Target, a DUF559 domain-containing protein from Alphaproteobacteria: MRAPVLTQKRARSLRRAMTPPEAALWLRLRARKPGRSTFRRQHAVGPYILDFYCAALRLAVEIDGSTHLSEDAAAHDARRTAWLNAQGIEVIRIPAVDVLRDADTAAEYIWQVAAARLASRAQIP

Starting design, a 66-residue minibinder: ESLEELAERIVRRLARKNKEAAEFFRRKFRRAREQGDDGDMERLIKQAREFLAFLEEEEEEEEEEE

Co-folded model of the target and the binder:
Amino acid sequence: MRAPVLTQKRARSLRRAMTPPEAALWLRLRARKPGRSTFRRQHAVGPYILDFYCAALRLAVEIDGSTHLSEDAAAHDARRTAWLNAQGIEVIRIPAVDVLRDADTAAEYIWQVAAARLASRAQIP
Amino acid sequence: ESLEELAERIVRRLARKNKEAAEFFRRKFRRAREQGDDGDMERLIKQAREFLAFLEEEEEEEEEEE
């Protein structure tokens, strides 16, 4: 009775458009450099779609003020963050205005957090 | 040529591909012009060109779905 593939394809098509701040940040995060982990864009985890996600570090990046998150407007930032933290995922939130002001600086901040997280994990077990 | 003329050309090119992005940049250019901030205008122009190039890359990737 259902057409799940068609519905999923339409939903993915509606979610694939990136806003200018999202694209600006993505262009910096997708660049591959030796020793850096890989981010994915628009990554689904549980009931949420994350703007960017690094699986190796369990690190999510979210742009505040992005229209990409409007589908769950009733979602509470605290509930979303708490659920992600319960999965071992750390969340970085960056205001869209900061990305637009200086996307390079925003990306460098993310990479600094990523490096610190990588170093912390290498210290422990 | 003026920064305003360049910004208008870029917005027109954006509007052919993504009208929402064109309006987004149009609002930013308007604000920067009202504030007399030429440095902000130059930064925004660079960002808009970058976004336009990104949209062109996305169109090429969509060809793989044929």

The site centered on a target loop carrying Met18 and Thr19 and the helix that followed, where Pro20, Pro21, Ala23, Trp26 and Leu27 formed a largely nonpolar surface together with nearby Leu100. Around it lay the target's positively charged Arg28, Arg30, Arg41 and Arg101. The binder met this surface with its second and third helices. All structures were computed, and every verdict on binding describes how good the predicted interface looked, with no experiment behind it.

The starting design served as the current lead for the first mutant, Glu58→Leu. The original glutamate, on the binder's third helix, formed a salt bridge with target Arg41. Predicted binding was weaker. Leucine only grazed target Arg15, Arg16 and Arg41, and a hydrocarbon side chain probably had little to offer such a cationic corner.

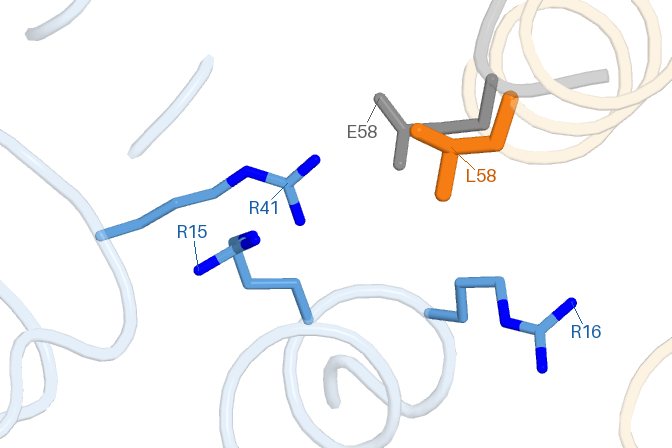
Glu58→Leu is shown with the old side chain in gray, the new one in orange, and target Arg15, Arg16 and Arg41 in blue. Throughout, dashed lines are the polar contacts of just the one model drawn; the discussion ignores those that don't recur across predictions.

Phe51→Ser replaced a third-helix ring that rested on target Thr19, Pro20 and Ala23. Predicted affinity fell sharply, and the binder could no longer be placed reliably. Small, polar serine presumably left this patch uncovered.

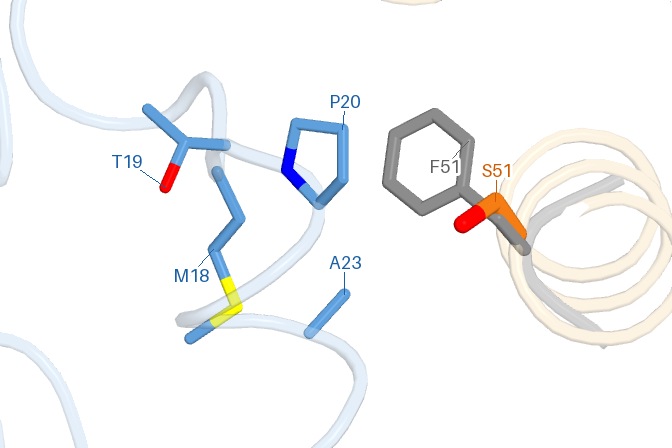
Phe51→Ser is overlaid on the earlier pose, beside target Met18, Thr19, Pro20 and Ala23.

Arg43→Gln/Phe51→Leu/Glu58→His changed both of those positions along with Arg43, also on the third helix, which hydrogen-bonded to the backbone of target Leu100 and lay against target Arg101. The combination was predicted to impair binding severely. No dependable complex emerged. Leucine kept position 51 nonpolar but lacked the broad ring, although any of the three substitutions could have contributed.

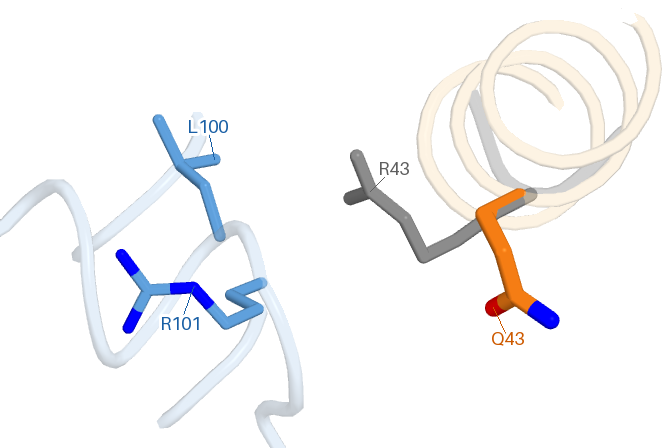
Arg43→Gln is superimposed on the earlier pose, with target Leu100 and Arg101.

Glu65→Tyr altered a residue near the binder's C-terminus that had no lasting contact with the target. Predicted affinity was essentially unchanged, and the substitution was not kept. The tyrosine did settle against target Arg12, but a contact at the often mobile end of a helix may be worth little.

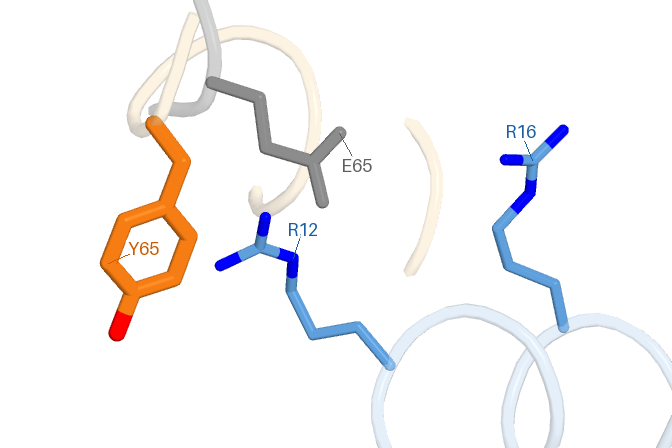
Glu65→Tyr appears with target Arg12 and Arg16.

In Glu50→Tyr/Phe51→Val, the ring over target Pro20 was exchanged together with its neighbor, a glutamate that leaned on target Leu27 and paired with target Arg28. Predicted binding was much weaker, with no trustworthy docking arrangement. An aromatic at position 50 apparently could not make up for losing both the charge pair and the ring at 51. Valine is also short and branched close to the backbone, which suits helices poorly.

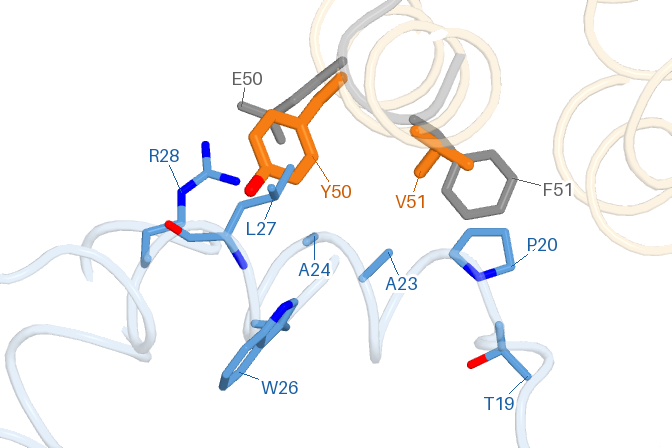
Glu50→Tyr/Phe51→Val is laid onto the earlier pose, near target Pro20, Ala23, Leu27 and Arg28.

Arg43→Ile/Glu58→Pro replaced the hydrogen-bond donor to target Leu100 and the acidic partner of target Arg41. Predicted affinity fell. Isoleucine still met target Arg101 but could not make the hydrogen bond, and proline merely brushed target Arg15. The binder shifted, so that its Asn18 bonded to the backbone of target Arg16 and its Phe54 reached target Arg15. These gains seemingly did not repay the lost polar contacts, and proline may also have distorted the helix.

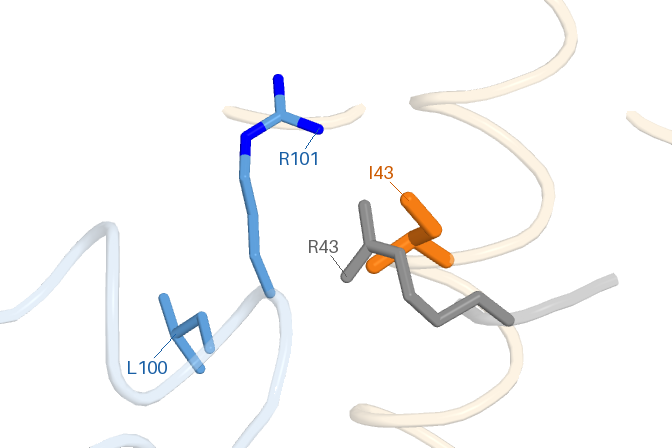
Arg43→Ile is drawn next to target Leu100 and Arg101.

Phe51→Ala put a methyl group in place of the side chain covering target Thr19, Pro20 and Ala23. This was predicted to impair binding greatly, and the binder's position became uncertain. Because alanine is nonpolar and favors helices, the likeliest cause, here as with serine, was the missing bulk.

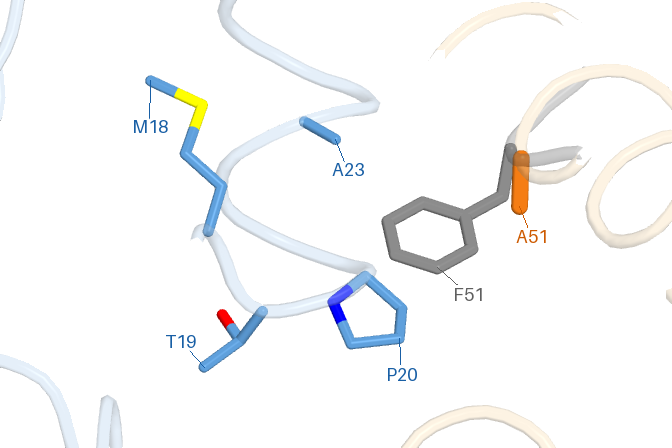
Phe51→Ala is mapped onto the earlier pose, with target Met18, Thr19, Pro20 and Ala23.

Leu44→Tyr/Phe51→Tyr added a hydroxyl to that same ring and changed a third-helix leucine that had no regular target partner. Predicted binding was stronger, and this mutant became the current lead. Tyr51 preserved the packing on target Thr19, Pro20 and Ala23 and added a hydrogen bond to the backbone of target Met18. Tyr44 made no persistent contact, while binder Arg43 lost its packing against target Arg101. The new hydrogen bond was the plausible source of the gain, though this mutant could not separate the two substitutions.

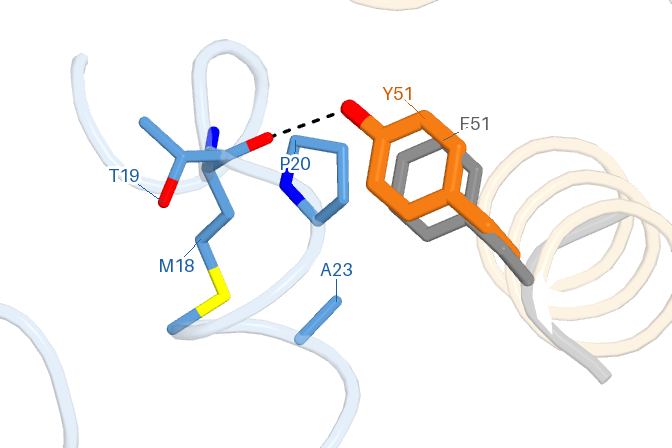
Phe51→Tyr is seen among target Met18, Thr19, Pro20 and Ala23.

Glu50→Gln/Glu62→Gln turned two third-helix acids into amides. Glu50 had engaged target Leu27 and Arg28, whereas Glu62 only skimmed target Arg16. Predicted affinity fell steeply. Gln50 hardly reached its former partners, and Gln62 held no stable contact. Since glutamine is about the size of glutamate, lost charge was the likely explanation, most obviously opposite target Arg28.

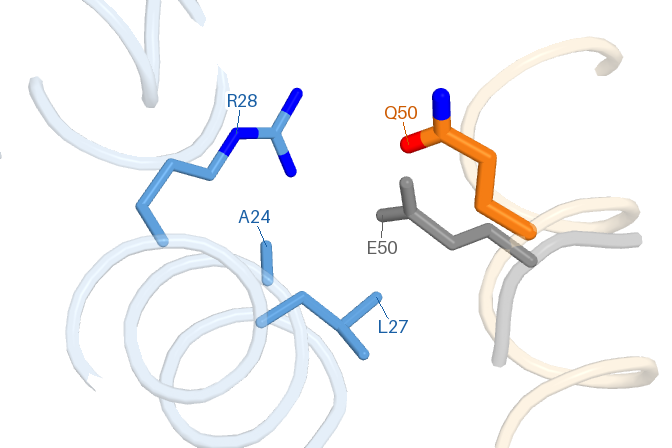
Glu50→Gln is shown facing target Ala24, Leu27 and Arg28.

Phe24→Glu/Phe25→Trp/Glu57→Lys involved two second-helix rings that lay on target Pro20, with Phe24 also touching target Leu100, and a third-helix glutamate paired with target Arg30. The result was weaker predicted binding. Trp25 maintained the proline contact, but Glu24 scarcely did, and Lys57 found no steady partner. Binder Glu61 took over the salt bridge to target Arg30, so the loss of nonpolar packing at position 24 may have been the larger cost.

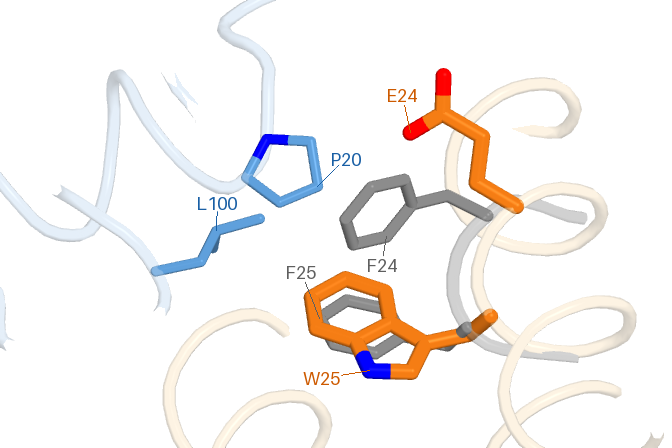
Phe24→Glu/Phe25→Trp is pictured with target Pro20 and Leu100.

Phe25→Leu/Glu50→Asp/Glu58→Arg changed a ring on target Pro20 and the glutamates paired with target Arg28 and Arg41. Predicted binding was far weaker, and no reliable binding mode remained. The shorter aspartate may have struggled to reach its partner, and the new arginine may have been repelled, but the effects could not be told apart.

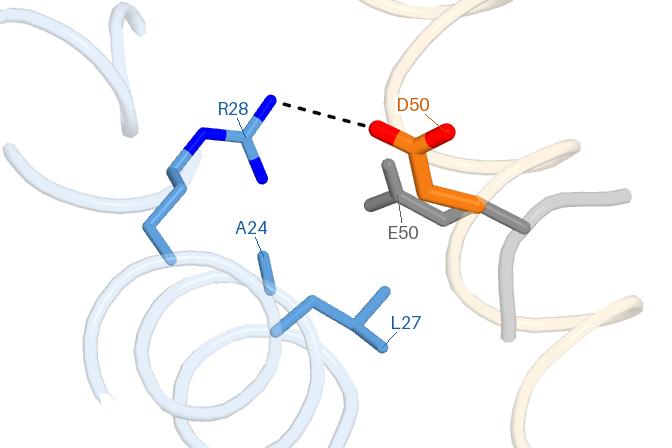
Glu50→Asp appears alongside target Ala24, Leu27 and Arg28.

Tyr51→Val/Glu57→Trp exchanged the ring bonded to target Met18 and the acid bridged to target Arg30. A large fall in predicted affinity followed, leaving the complex poorly defined. This fitted the earlier results with smaller residues at position 51, although removing the salt bridge could have added to the loss.

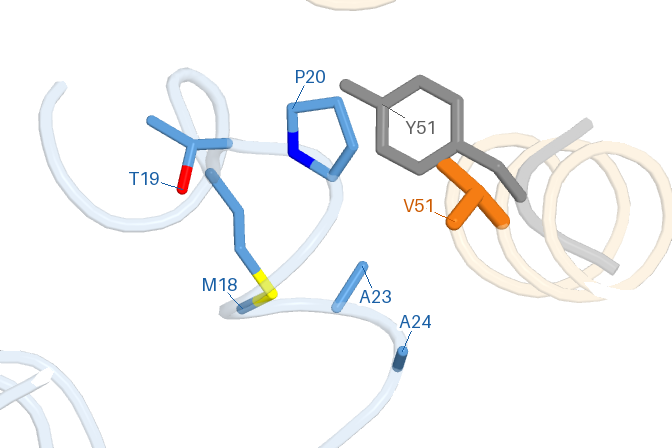
Tyr51→Val is drawn with target Met18, Thr19, Pro20, Ala23 and Ala24.

Ala21→Gly/Tyr51→Phe removed a second-helix methyl group that sat against target Pro20, as well as the hydroxyl that bonded to target Met18. Predicted binding stayed about level, so the current lead was retained. Phe51 kept the ring's packing without the hydrogen bond, Gly21 made only glancing contact with target Pro20, and binder Phe24 gained contact with target Pro21. Either both substitutions were nearly neutral or their effects canceled.

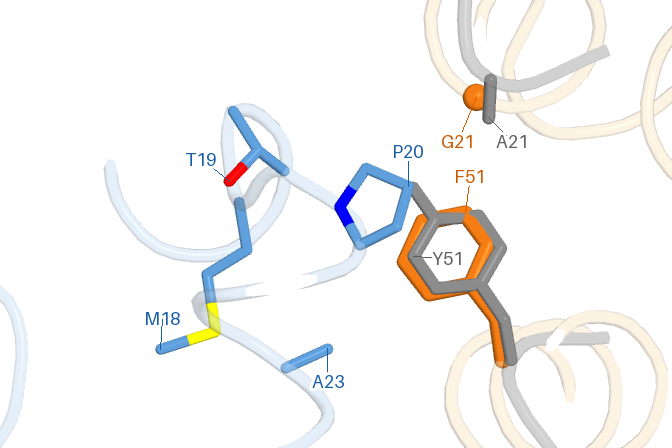
Ala21→Gly/Tyr51→Phe is shown around target Met18, Thr19, Pro20 and Ala23.

Phe24→Val/Tyr51→Lys replaced two rings that shared target Pro20, the first also reaching target Leu100 and the second target Met18, Thr19 and Ala23. The pair was predicted to impair binding heavily. The binder had no convincing placement, probably because valine covered less surface and lysine brought a flexible, charged chain to a largely nonpolar patch.

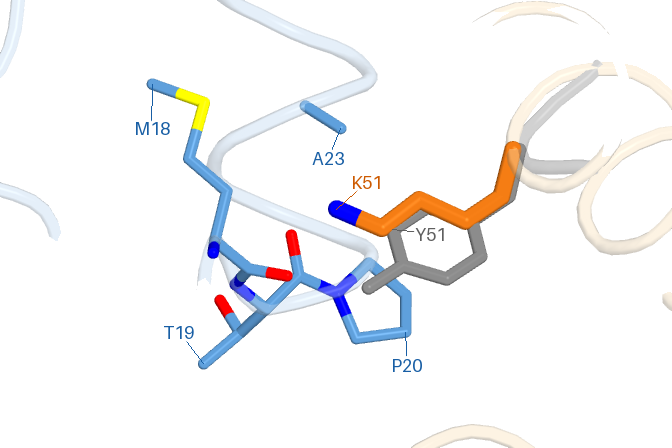
Tyr51→Lys is overlaid on the earlier pose, near target Met18, Thr19, Pro20 and Ala23.

Ala21→Met/Tyr51→Phe/Glu58→Gly altered side chains that met target Pro20, Met18 and Arg41, respectively. Predicted affinity fell a long way. Met21 lay against target Met18 and Pro20, and the binder moved: Phe51 now sat on target Ala23, Ala24 and Leu27, Phe25 left target Pro20, and Gly58 had no lasting contact. Binder Asn18 gained hydrogen bonds to the backbone of target Arg16 and Met18, but binder Lys17 came close to the like charge of that arginine. The bulky methionine may have pushed the rings out of place, compounding the lost salt bridge.

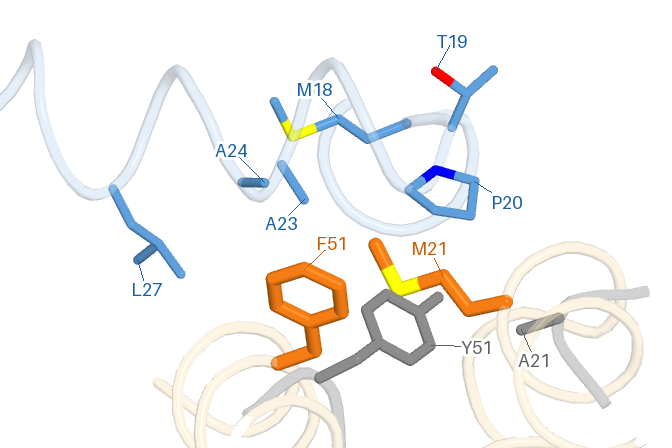
Ala21→Met/Tyr51→Phe is seen with target Met18, Pro20, Ala23, Ala24 and Leu27.

Glu58→Arg, now on its own, reversed the charge of the residue paired with target Arg41. Predicted binding was much weaker. Arg58 stood near that arginine, and binder Phe54 lost its contact with target Leu27. Repulsion would explain why this cost more than neutral leucine had in the starting design.

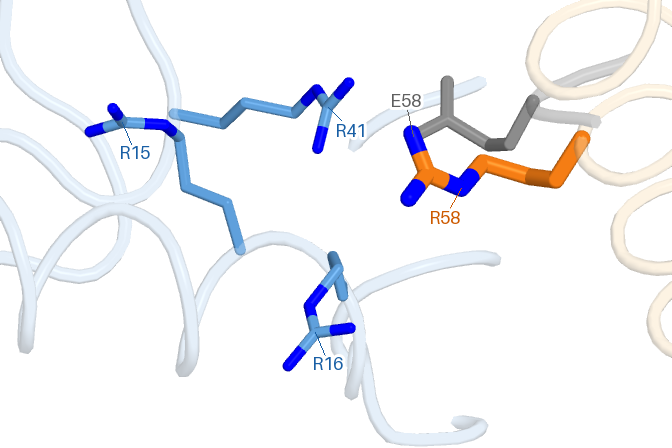
Glu58→Arg is pictured beside target Arg15, Arg16 and Arg41.

Ala21→Gly alone took away the methyl group resting on target Pro20. Predicted affinity rose, making this mutant the current lead. Glycine touched the proline only lightly, and no new contact explained the gain. Extra room may have let the binder seat better, consistent with the shift in the methionine mutant. This design also differed from Ala21→Gly/Tyr51→Phe only by the Tyr51 hydroxyl, which suggested that the hydroxyl was useful.

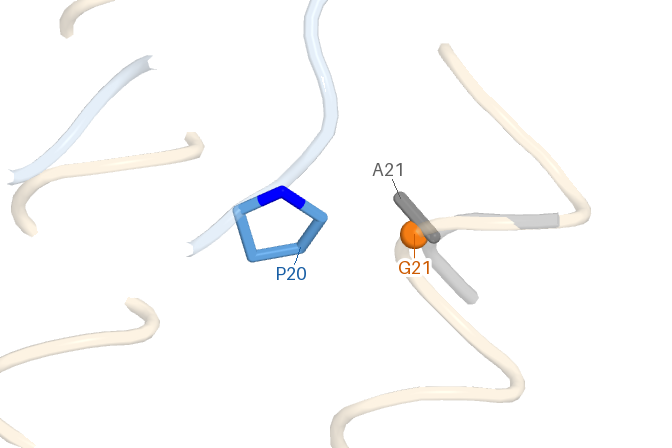
Ala21→Gly is shown opposite target Pro20.

Ile10→Val/Asp40→Ala/Gln47→Leu changed two residues without steady target contacts, on the first and third helices, and a third-helix glutamine that hydrogen-bonded to the backbone of target Leu100. Together they were predicted to improve binding, and all three were kept. Leu47 packed against target Leu100 and binder Arg43 regained target Arg101, although binder Lys46 approached the like-charged target Arg28. Nonpolar packing may have outweighed the lost hydrogen bond, but no mutant isolated that substitution.

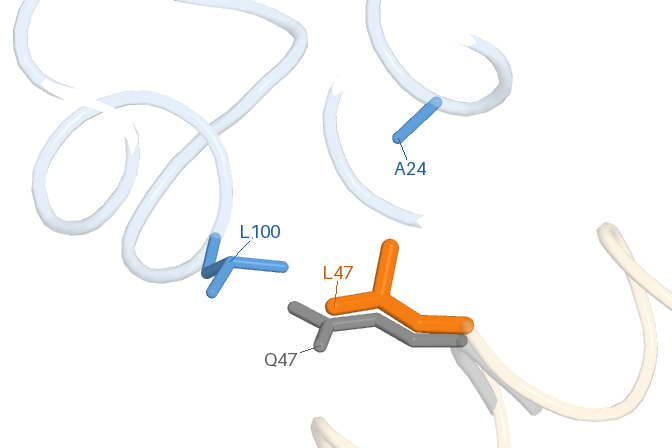
Gln47→Leu appears with target Ala24 and Leu100.

That mutant was the best design overall. It carried Ile10→Val/Ala21→Gly/Asp40→Ala/Leu44→Tyr/Gln47→Leu/Phe51→Tyr, its interface was modelled with confidence, and its predicted binding was far stronger than that of the starting design.

Final design: ESLEELAERVVRRLARKNKEGAEFFRRKFRRAREQGDDGAMERYIKLAREYLAFLEEEEEEEEEEE

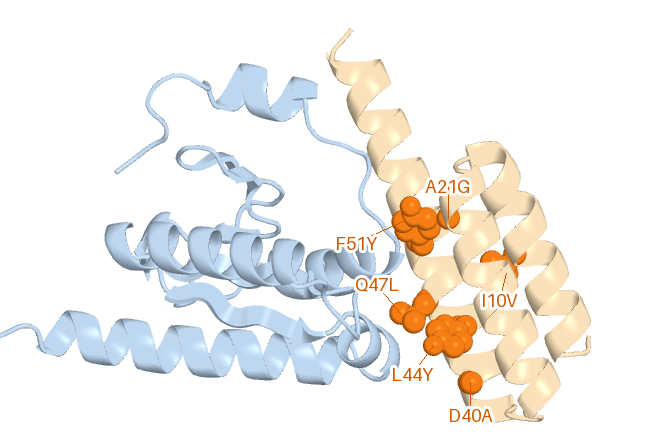
The final complex is shown with the target in pale blue, the binder in pale orange, and side chains that differ from the start as orange spheres.

Against this target, the predictions favored an aromatic center bordered by acids. Binder position 51 called for a ring over target Thr19, Pro20 and Ala23, preferably tyrosine, which also reached the backbone of target Met18. Binder Phe54, never varied, covered target Met18, Ala23, Trp26 and Leu27. Binder Phe24 and Phe25 gathered around target Pro20, where glycine was the preferred residue at binder position 21. At target Leu100, the best design combined packing from Leu47 with a backbone hydrogen bond from Arg43.

At the rim, the favored designs kept glutamates at binder positions 50, 57 and 58, facing target Arg28, Arg30 and Arg41, with the cleanest evidence at 58. The predictions argued against a nonaromatic residue at 51 and against neutralizing or reversing those acids. Less certainly, because the substitutions came in groups, they also disfavored bulk at 21 and loss of the ring at 24.